# Design review of a minibinder against YajD

The target is the putative HNH nuclease YajD, represented by this sequence: MPKHPCKVSHCKQLVDYSKLYCATHEHIGIKRKQEQADRYNERVRNNEYNKQYTKFYQSSVWKQTRMTKLLAQPLCEECLKHNNVTQGQIVHHIIEIRDDWDKRVDQNNLETICRECHNKHHKRKWRD

The starting design is a minibinder of 79 residues: MTFPQLFARLGRALIAEKRGGRDAPAIADRIARQIGEKARRSEKVTRAVERFVEPGTPLSEKVRLYALAQKHVAEMLAQ

This is the structural model for those sequences.
């Protein structure tokens, strides 16, 4: 039966072809398998958790809500605070929909901003 | 026409004025006067509009007065 060395560096024990680790180091393989499974399960939970929000942003309800806000406030509101007139390009939620789902279509919970201000604001708040 | 619609139109006219549109100052003045008429009970909005439409008012001052008038309209409506 073919054998190969244990995958641990400096380990010279030979193991069956179907195995990666010798008996001394099999806990490393178990740990790595568990870590891989944990990452997969976390990815699946995050996808299910975010599905509601992704579906909302693709919905006709959101597209109508966004268009209504852009028609009512076409200017970047952040630039207006600095007495600058800039075309608004993005509508974002003041309170994120994950923090208050009931305000997802509330016009008072929306802000029109230009792409430059959105990029600066998003970068400053990224860790949040 | 509602206040949000008037301010949206005024904002677009100010963008056009910034870009050098020949008719944009006159369009902005007309919309500002419509805001003033609709908000005639507010002395603060009236004064902001009068300053806005004054001949020779620079664009930077018009942008400040736009934001100020919008704030004063919100205050008026909250009373």
């Amino acid at each position: 039966m073919p054998k190969h060395p244990c995958k641990v560096s400096h380990c010279k024990q030979l193991v069956d072809y179907s195995k990666l680790y010798c008996a001394t180091h099999e806990h490393i393989g178990i740990k790595r398998k568990q870590e891989q499974a944990d990452r997969y399960n976390e990815r699946v939970r995050n996808n299910e958790y975010n599905k509601q929000y992704t579906k909302f942003y693709q919905s006709s309800v959101w597209k109508q809500t966004r268009m209504t806000k852009l028609l009512a406030q076409p200017l970047c509101e952040e630039c207006l605070k600095h007495n600058n007139v800039t075309q608004g390009q993005i509508v974002h939620h003041i309170i994120e929909i994950r923090d208050d789902w009931d305000k997802r279509v509330d016009q008072n919970n929306l802000e029109t901003i230009c792409r430059e201000c959105h990029n600066k604001h998003h970068k400053r708040k990224w860790r949040d | 026409m509602t206040f949000p619609q008037l301010f949206a139109r005024l904002g677009r006219a100010l963008i056009a004025e910034k870009r050098g549109g020949r008719d944009a100052p006159a369009i902005a003045d007309r919309i500002a006067r419509q805001i003033g008429e609709k908000a005639r009970r507010s002395e603060k909005v009236t004064r902001a509009v009068e300053r806005f439409v004054e001949p020779g008012t620079p664009l930077s001052e018009k942008v400040r007065l736009y934001a100020l008038a919008q704030k004063h309209v919100a205050e008026m409506l909250a009373q």

All complexes described here are computed, and all effects on binding are estimated from those models rather than measured.

The binder sets helices 1 and 4 against the target stretch from Ala72 to Gln87, much of it loop. On helix 1, Ala8 rests against target Ala72 and Pro74, Arg12 against Pro74, and Ile15 against Leu75 and Gln87, while Lys18 hydrogen bonds to the backbone of target Val85. On helix 4, Val63 meets target Asn83, Asn84 and Val85, Arg64 lies against target Asn83, and Tyr66 covers target Leu75 and Leu80.

## Helix 4 beside target Gln73

The Q70R variant is set against the starting design, and its predicted binding is superior. Binder position 70 only grazes target Gln73, whether it holds glutamine or arginine, so the contacts do not explain the gain. Longer reach or positive charge may help at this edge of the interface. Arg70 is carried forward.

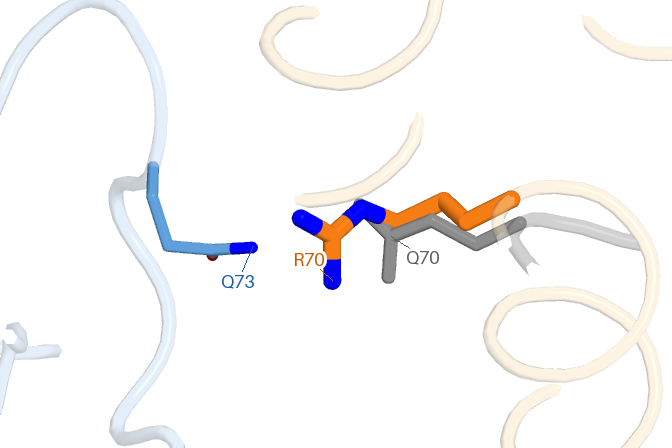
Q70R is shown near target Gln73, with the old side chain gray, the new one orange and the target blue. Here and below, any dashes link polar atoms that lie close in one sampled model; only those that persist from model to model count as bonds in the text.

The thing to know about Y66R is that it greatly weakens the modelled interaction. In the best design so far, binder Tyr66 lies against target Leu75 and Leu80 and hydrogen bonds to Gln73. With arginine, the binder cannot be placed reliably. A flexible, charged side chain is probably a poor substitute for a ring that covers leucines while also serving a polar partner. Tyr66 stays.

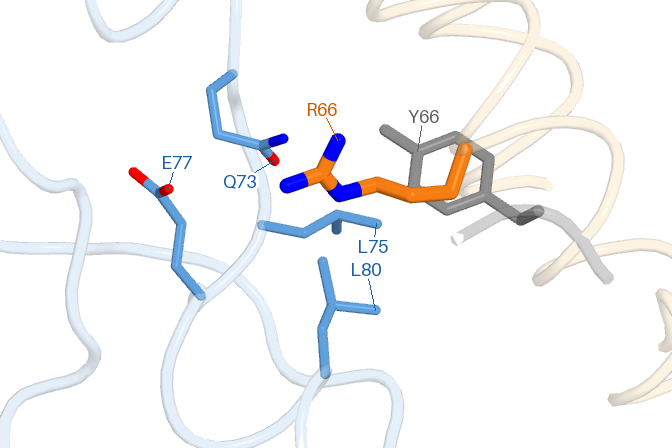
Y66R is shown with target Gln73, Leu75, Glu77 and Leu80.

## Both helices along the target loops

Predicted binding improves after I15L. On binder helix 1, isoleucine contacts target Leu75 and Gln87; leucine keeps both and also reaches Val85 and Thr86. The two side chains are equal in size and both hydrophobic, which points to shape: leucine branches farther from the backbone and may follow this loop more closely. Leu15 joins Arg70 in the best design so far.

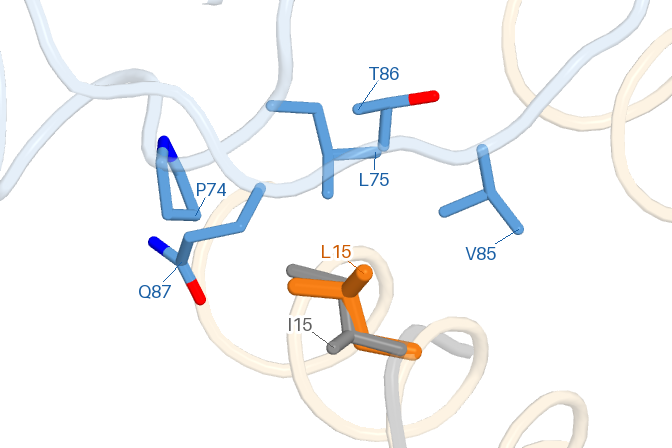
I15L is shown with target Pro74, Leu75, Val85, Thr86 and Gln87.

Set against the best design so far, the R70A variant is far inferior in computed binding. Binder Arg70 only brushes target Gln73 and Leu80, and alanine makes no lasting contact. Such light contacts do not account for so large a loss, though removing the charge could matter at longer range. Arg70 is retained.

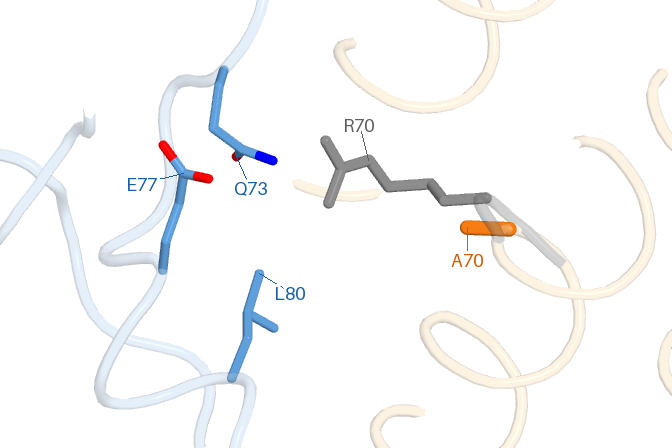
R70A is shown with target Gln73, Glu77 and Leu80.

The L15Y substitution sharply weakens the predicted interaction. Tyrosine still meets target Val85, Thr86 and Gln87 but gives up Leu75, and over on helix 4, binder Arg64 loses target Asn83. That distant change suggests the large, rigid ring shifts how the whole binder sits. Leu15 remains.

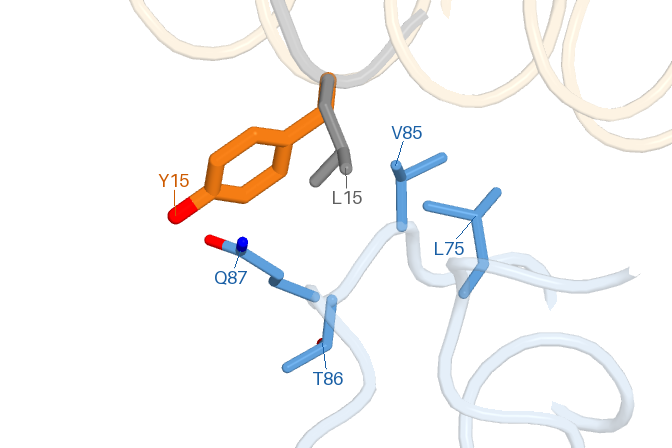
L15Y is shown with target Leu75, Val85, Thr86 and Gln87.

Modelled binding deteriorates severely after K18L. Lys18, on binder helix 1, both leans on target Val85 and hydrogen bonds to its backbone, whereas leucine hardly reaches that residue. A leucine side chain cannot donate a hydrogen bond, so the loss of this polar anchor, along with the packing, is the likely cause. Lys18 is kept.

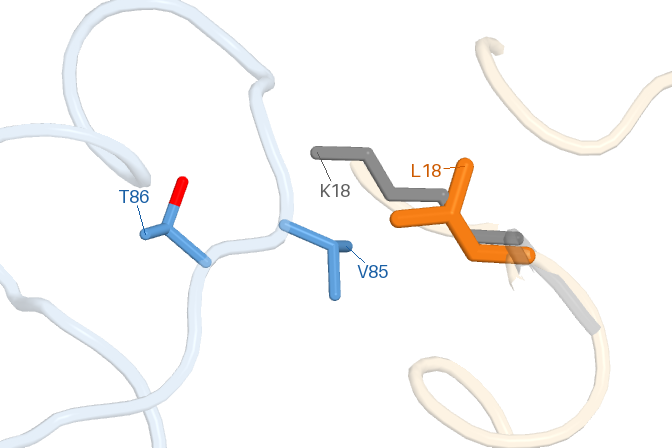
K18L is shown with target Val85 and Thr86.

## The start of helix 1

The P4Y variant is compared with the best design so far, and its predicted binding is inferior. Proline and tyrosine at binder position 4 each make only glancing contact with target Ala72, leaving the result unexplained by contacts. Proline often suits the first turn of a helix, so its value may lie in the binder's own structure. Pro4 stays.

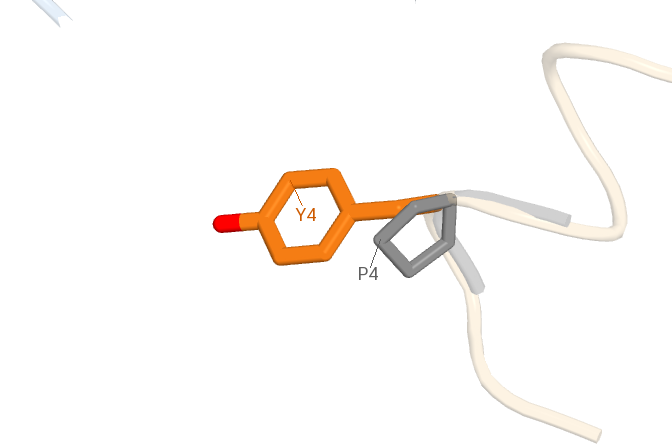
P4Y is shown with no target residue close enough to be drawn.

## Helix 4 from target Asn83 to Gln73

What matters about V63A is that it strengthens the predicted interaction. Binder Val63 touches target Asn83, Asn84 and Val85, while alanine keeps only Asn83. Contacts appear elsewhere, however: binder Leu14 and Leu59 now close on target Val85, and binder Arg19 hydrogen bonds to target Gln87. The smaller side chain appears to let both helices settle against the loop. Ala63 is carried forward with Leu15 and Arg70.

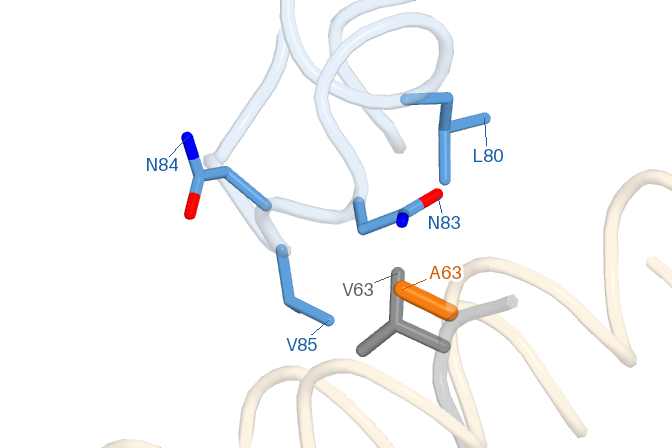
V63A is shown with target Leu80, Asn83, Asn84 and Val85.

Computed binding deteriorates after R70S. Binder Arg70 now skims target Ala72 and Gln73, and serine holds no consistent contact. A short polar side chain apparently cannot supply what arginine does, although these faint contacts leave open whether length or charge is responsible. Arg70 remains.

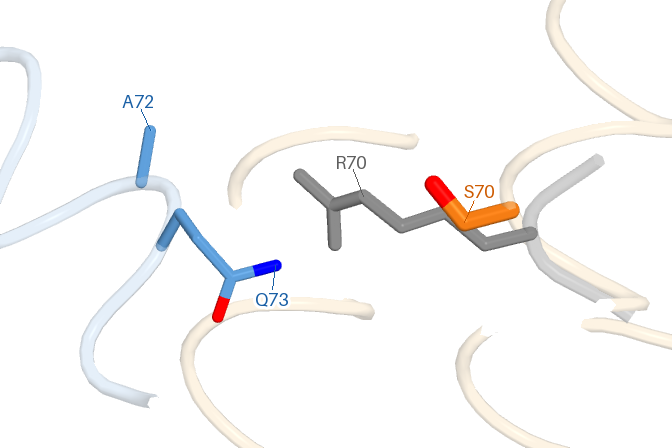
R70S is shown with target Ala72 and Gln73.

Against the best design so far, the A63F variant is predicted to bind less well. Phenylalanine trades target Asn83 for Asn84 and Val85, and binder Ala8 gains target Pro74. Meanwhile, binder Lys18 and Leu59 stop packing against Val85, and binder Tyr66 loses its hydrogen bond to target Gln73. Like valine, the ring reaches Val85 itself and seems to keep other binder residues from settling there. Ala63 is retained.

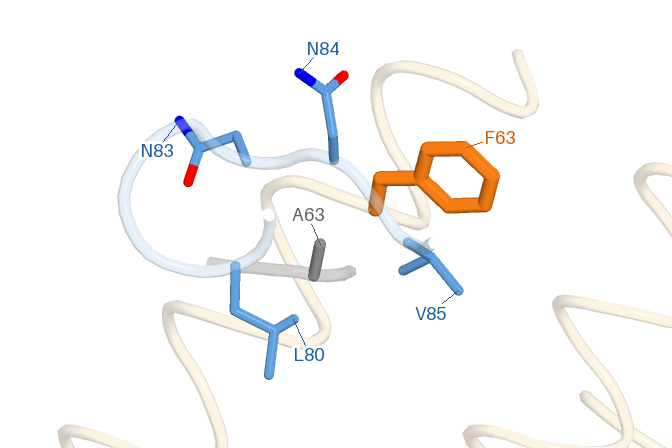
A63F is shown with target Leu80, Asn83, Asn84 and Val85.

## Helix 1 beside target Gln87

The L15F substitution weakens the modelled interaction. Phenylalanine keeps target Val85, Thr86 and Gln87 but loses Leu75, and the hydrogen bond from binder Arg19 to Gln87 disappears. Both aromatic replacements forfeit Leu75, which suggests that the ring itself fits poorly, even without tyrosine's hydroxyl. Leu15 stays.

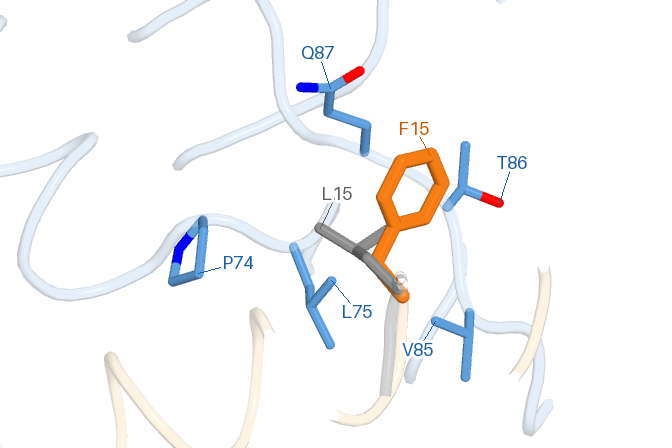
L15F is shown with target Pro74, Leu75, Val85, Thr86 and Gln87.

Predicted binding remains comparable after R19E. Binder Arg19 hydrogen bonds to target Gln87, while glutamate reverses the charge and finds no stable partner. That bond seems to contribute little, perhaps because water can satisfy the same groups. With no advantage to the substitution, Arg19 is kept.

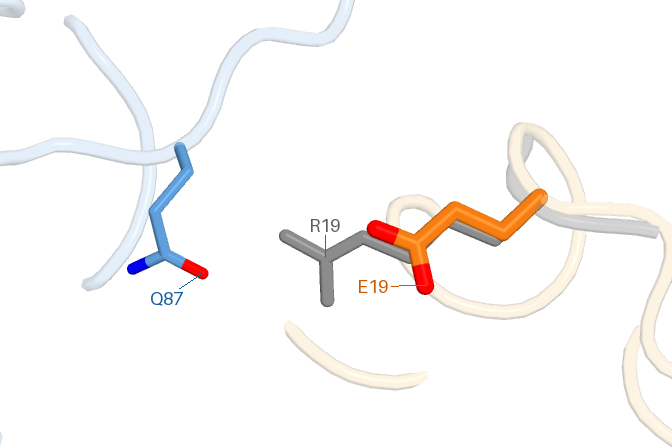
R19E is shown with target Gln87.

## Around target Gln73 and Leu75

The Y66R variant, this time built on the design containing Leu15 and Ala63, is far inferior to that design in predicted binding. Once more there is no dependable placement of the binder, so no contacts can be assigned to arginine. The gains elsewhere apparently cannot replace tyrosine's hold on target Leu75, Leu80 and Gln73. Tyr66 remains.

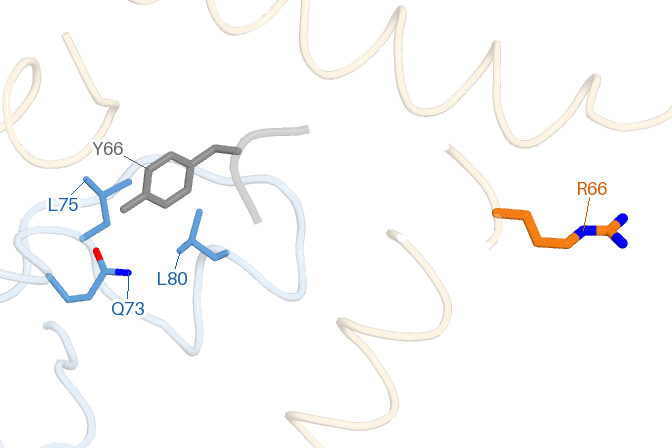
Y66R is laid onto the earlier design's pose, with target Gln73, Leu75 and Leu80.

The thing to know about L15I is that it leaves the predicted interaction about as strong as before. Isoleucine keeps target Leu75 and Gln87, gives up Val85 and Thr86, and picks up Pro74. Leucine had the advantage when binder position 63 was valine, so that preference may depend on how the binder is seated, with the Pro74 contact perhaps compensating here. The best design so far keeps Leu15.

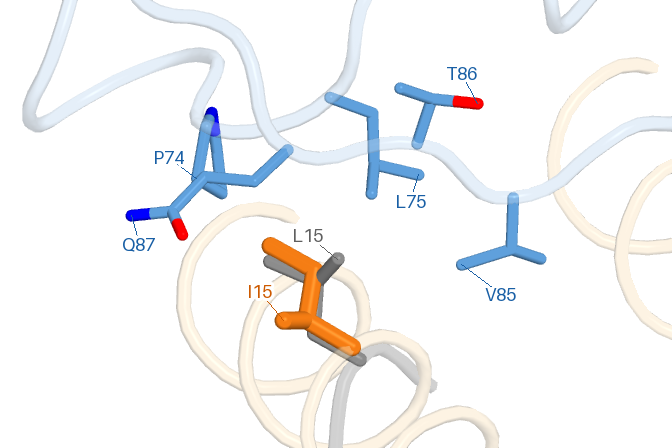
L15I is shown with target Pro74, Leu75, Val85, Thr86 and Gln87.

Modelled binding deteriorates greatly after R70Y. Binder Arg70 makes only marginal contact with target Ala72 and Gln73, yet with tyrosine the complex has no trustworthy arrangement. The contacts offer no mechanism, but size alone does not seem to be what this position needs. Arg70 is retained.

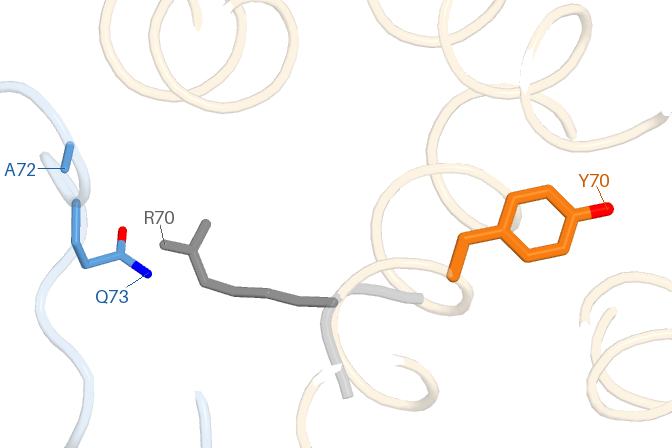
R70Y is laid onto the earlier design's pose, with target Ala72 and Gln73.

## Helix 1 beside target Leu71 and Ala72

The A8F variant is set against the best design so far, and its predicted binding is essentially indistinguishable. Binder Ala8 rests on target Ala72, whereas phenylalanine reaches Leu71 and Pro74. Binder Arg70 gains a hydrogen bond to the backbone of target Ala72 and packing against Gln73, but binder Arg12 loses target Pro74, and binder Arg19 its bond to target Gln87. These changes plausibly cancel, and Ala8 stays.

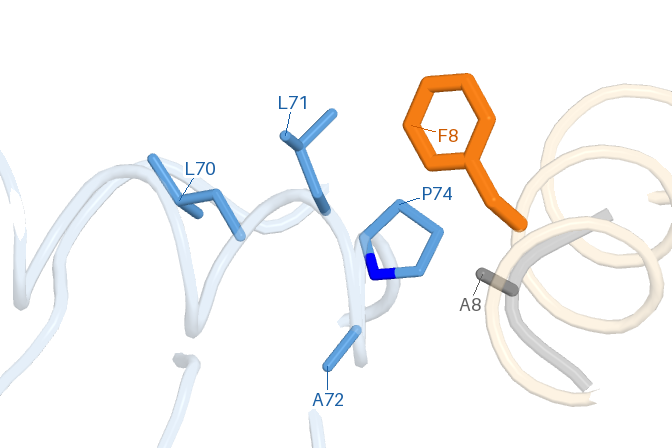
A8F is shown with target Leu70, Leu71, Ala72 and Pro74.

The A8I substitution weakens the computed interaction. Isoleucine keeps target Ala72 and adds Leu71, but binder Arg12 again loses target Pro74. Unlike phenylalanine, isoleucine neither covers that proline itself nor brings new contacts for binder Arg70, which may explain the net loss. Ala8 is kept.

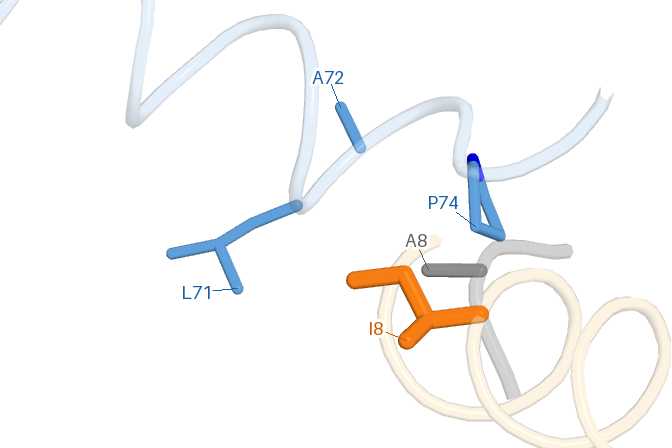
A8I is shown with target Leu71, Ala72 and Pro74.

## The whole interface

The best design overall is I15L/V63A/Q70R, predicted to bind far better than the starting design: MTFPQLFARLGRALLAEKRGGRDAPAIADRIARQIGEKARRSEKVTRAVERFVEPGTPLSEKARLYALARKHVAEMLAQ

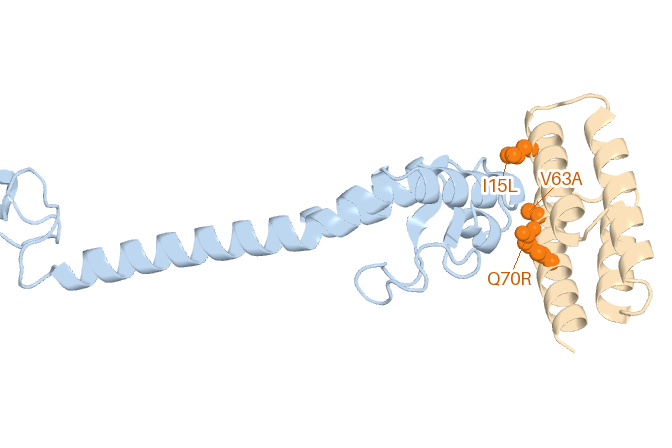
The final complex is shown with the target pale blue, the binder pale orange and the I15L/V63A/Q70R side chains as orange spheres.

The predictions favor a binder that covers target Leu75, Leu80 and Val85 with nonpolar surface and places hydrogen bonds alongside. Binder positions 66, 15 and 18 appear to carry the interface. Tyrosine at 66 spans the target leucines and bonds to Gln73. Position 15 suits a branched aliphatic side chain that reaches target Leu75: leucine, or equally isoleucine once Ala63 is present. Lysine at 18 supplies a donor for the backbone of target Val85.

The models also favor a small residue at binder position 63, where alanine seems to let binder Leu14 and Leu59 reach the loop. At position 70, arginine does better than every alternative tried, despite its sparse contacts. Proline is preferred to tyrosine at 4, position 8 accepts alanine or phenylalanine, and position 19 tolerates charge reversal.

The predictions argue against arginine at binder position 66, aromatic rings at 15, leucine at 18, bulk at 63 and isoleucine at 8. They also argue against treating Arg70 as dispensable because it touches so little of the target.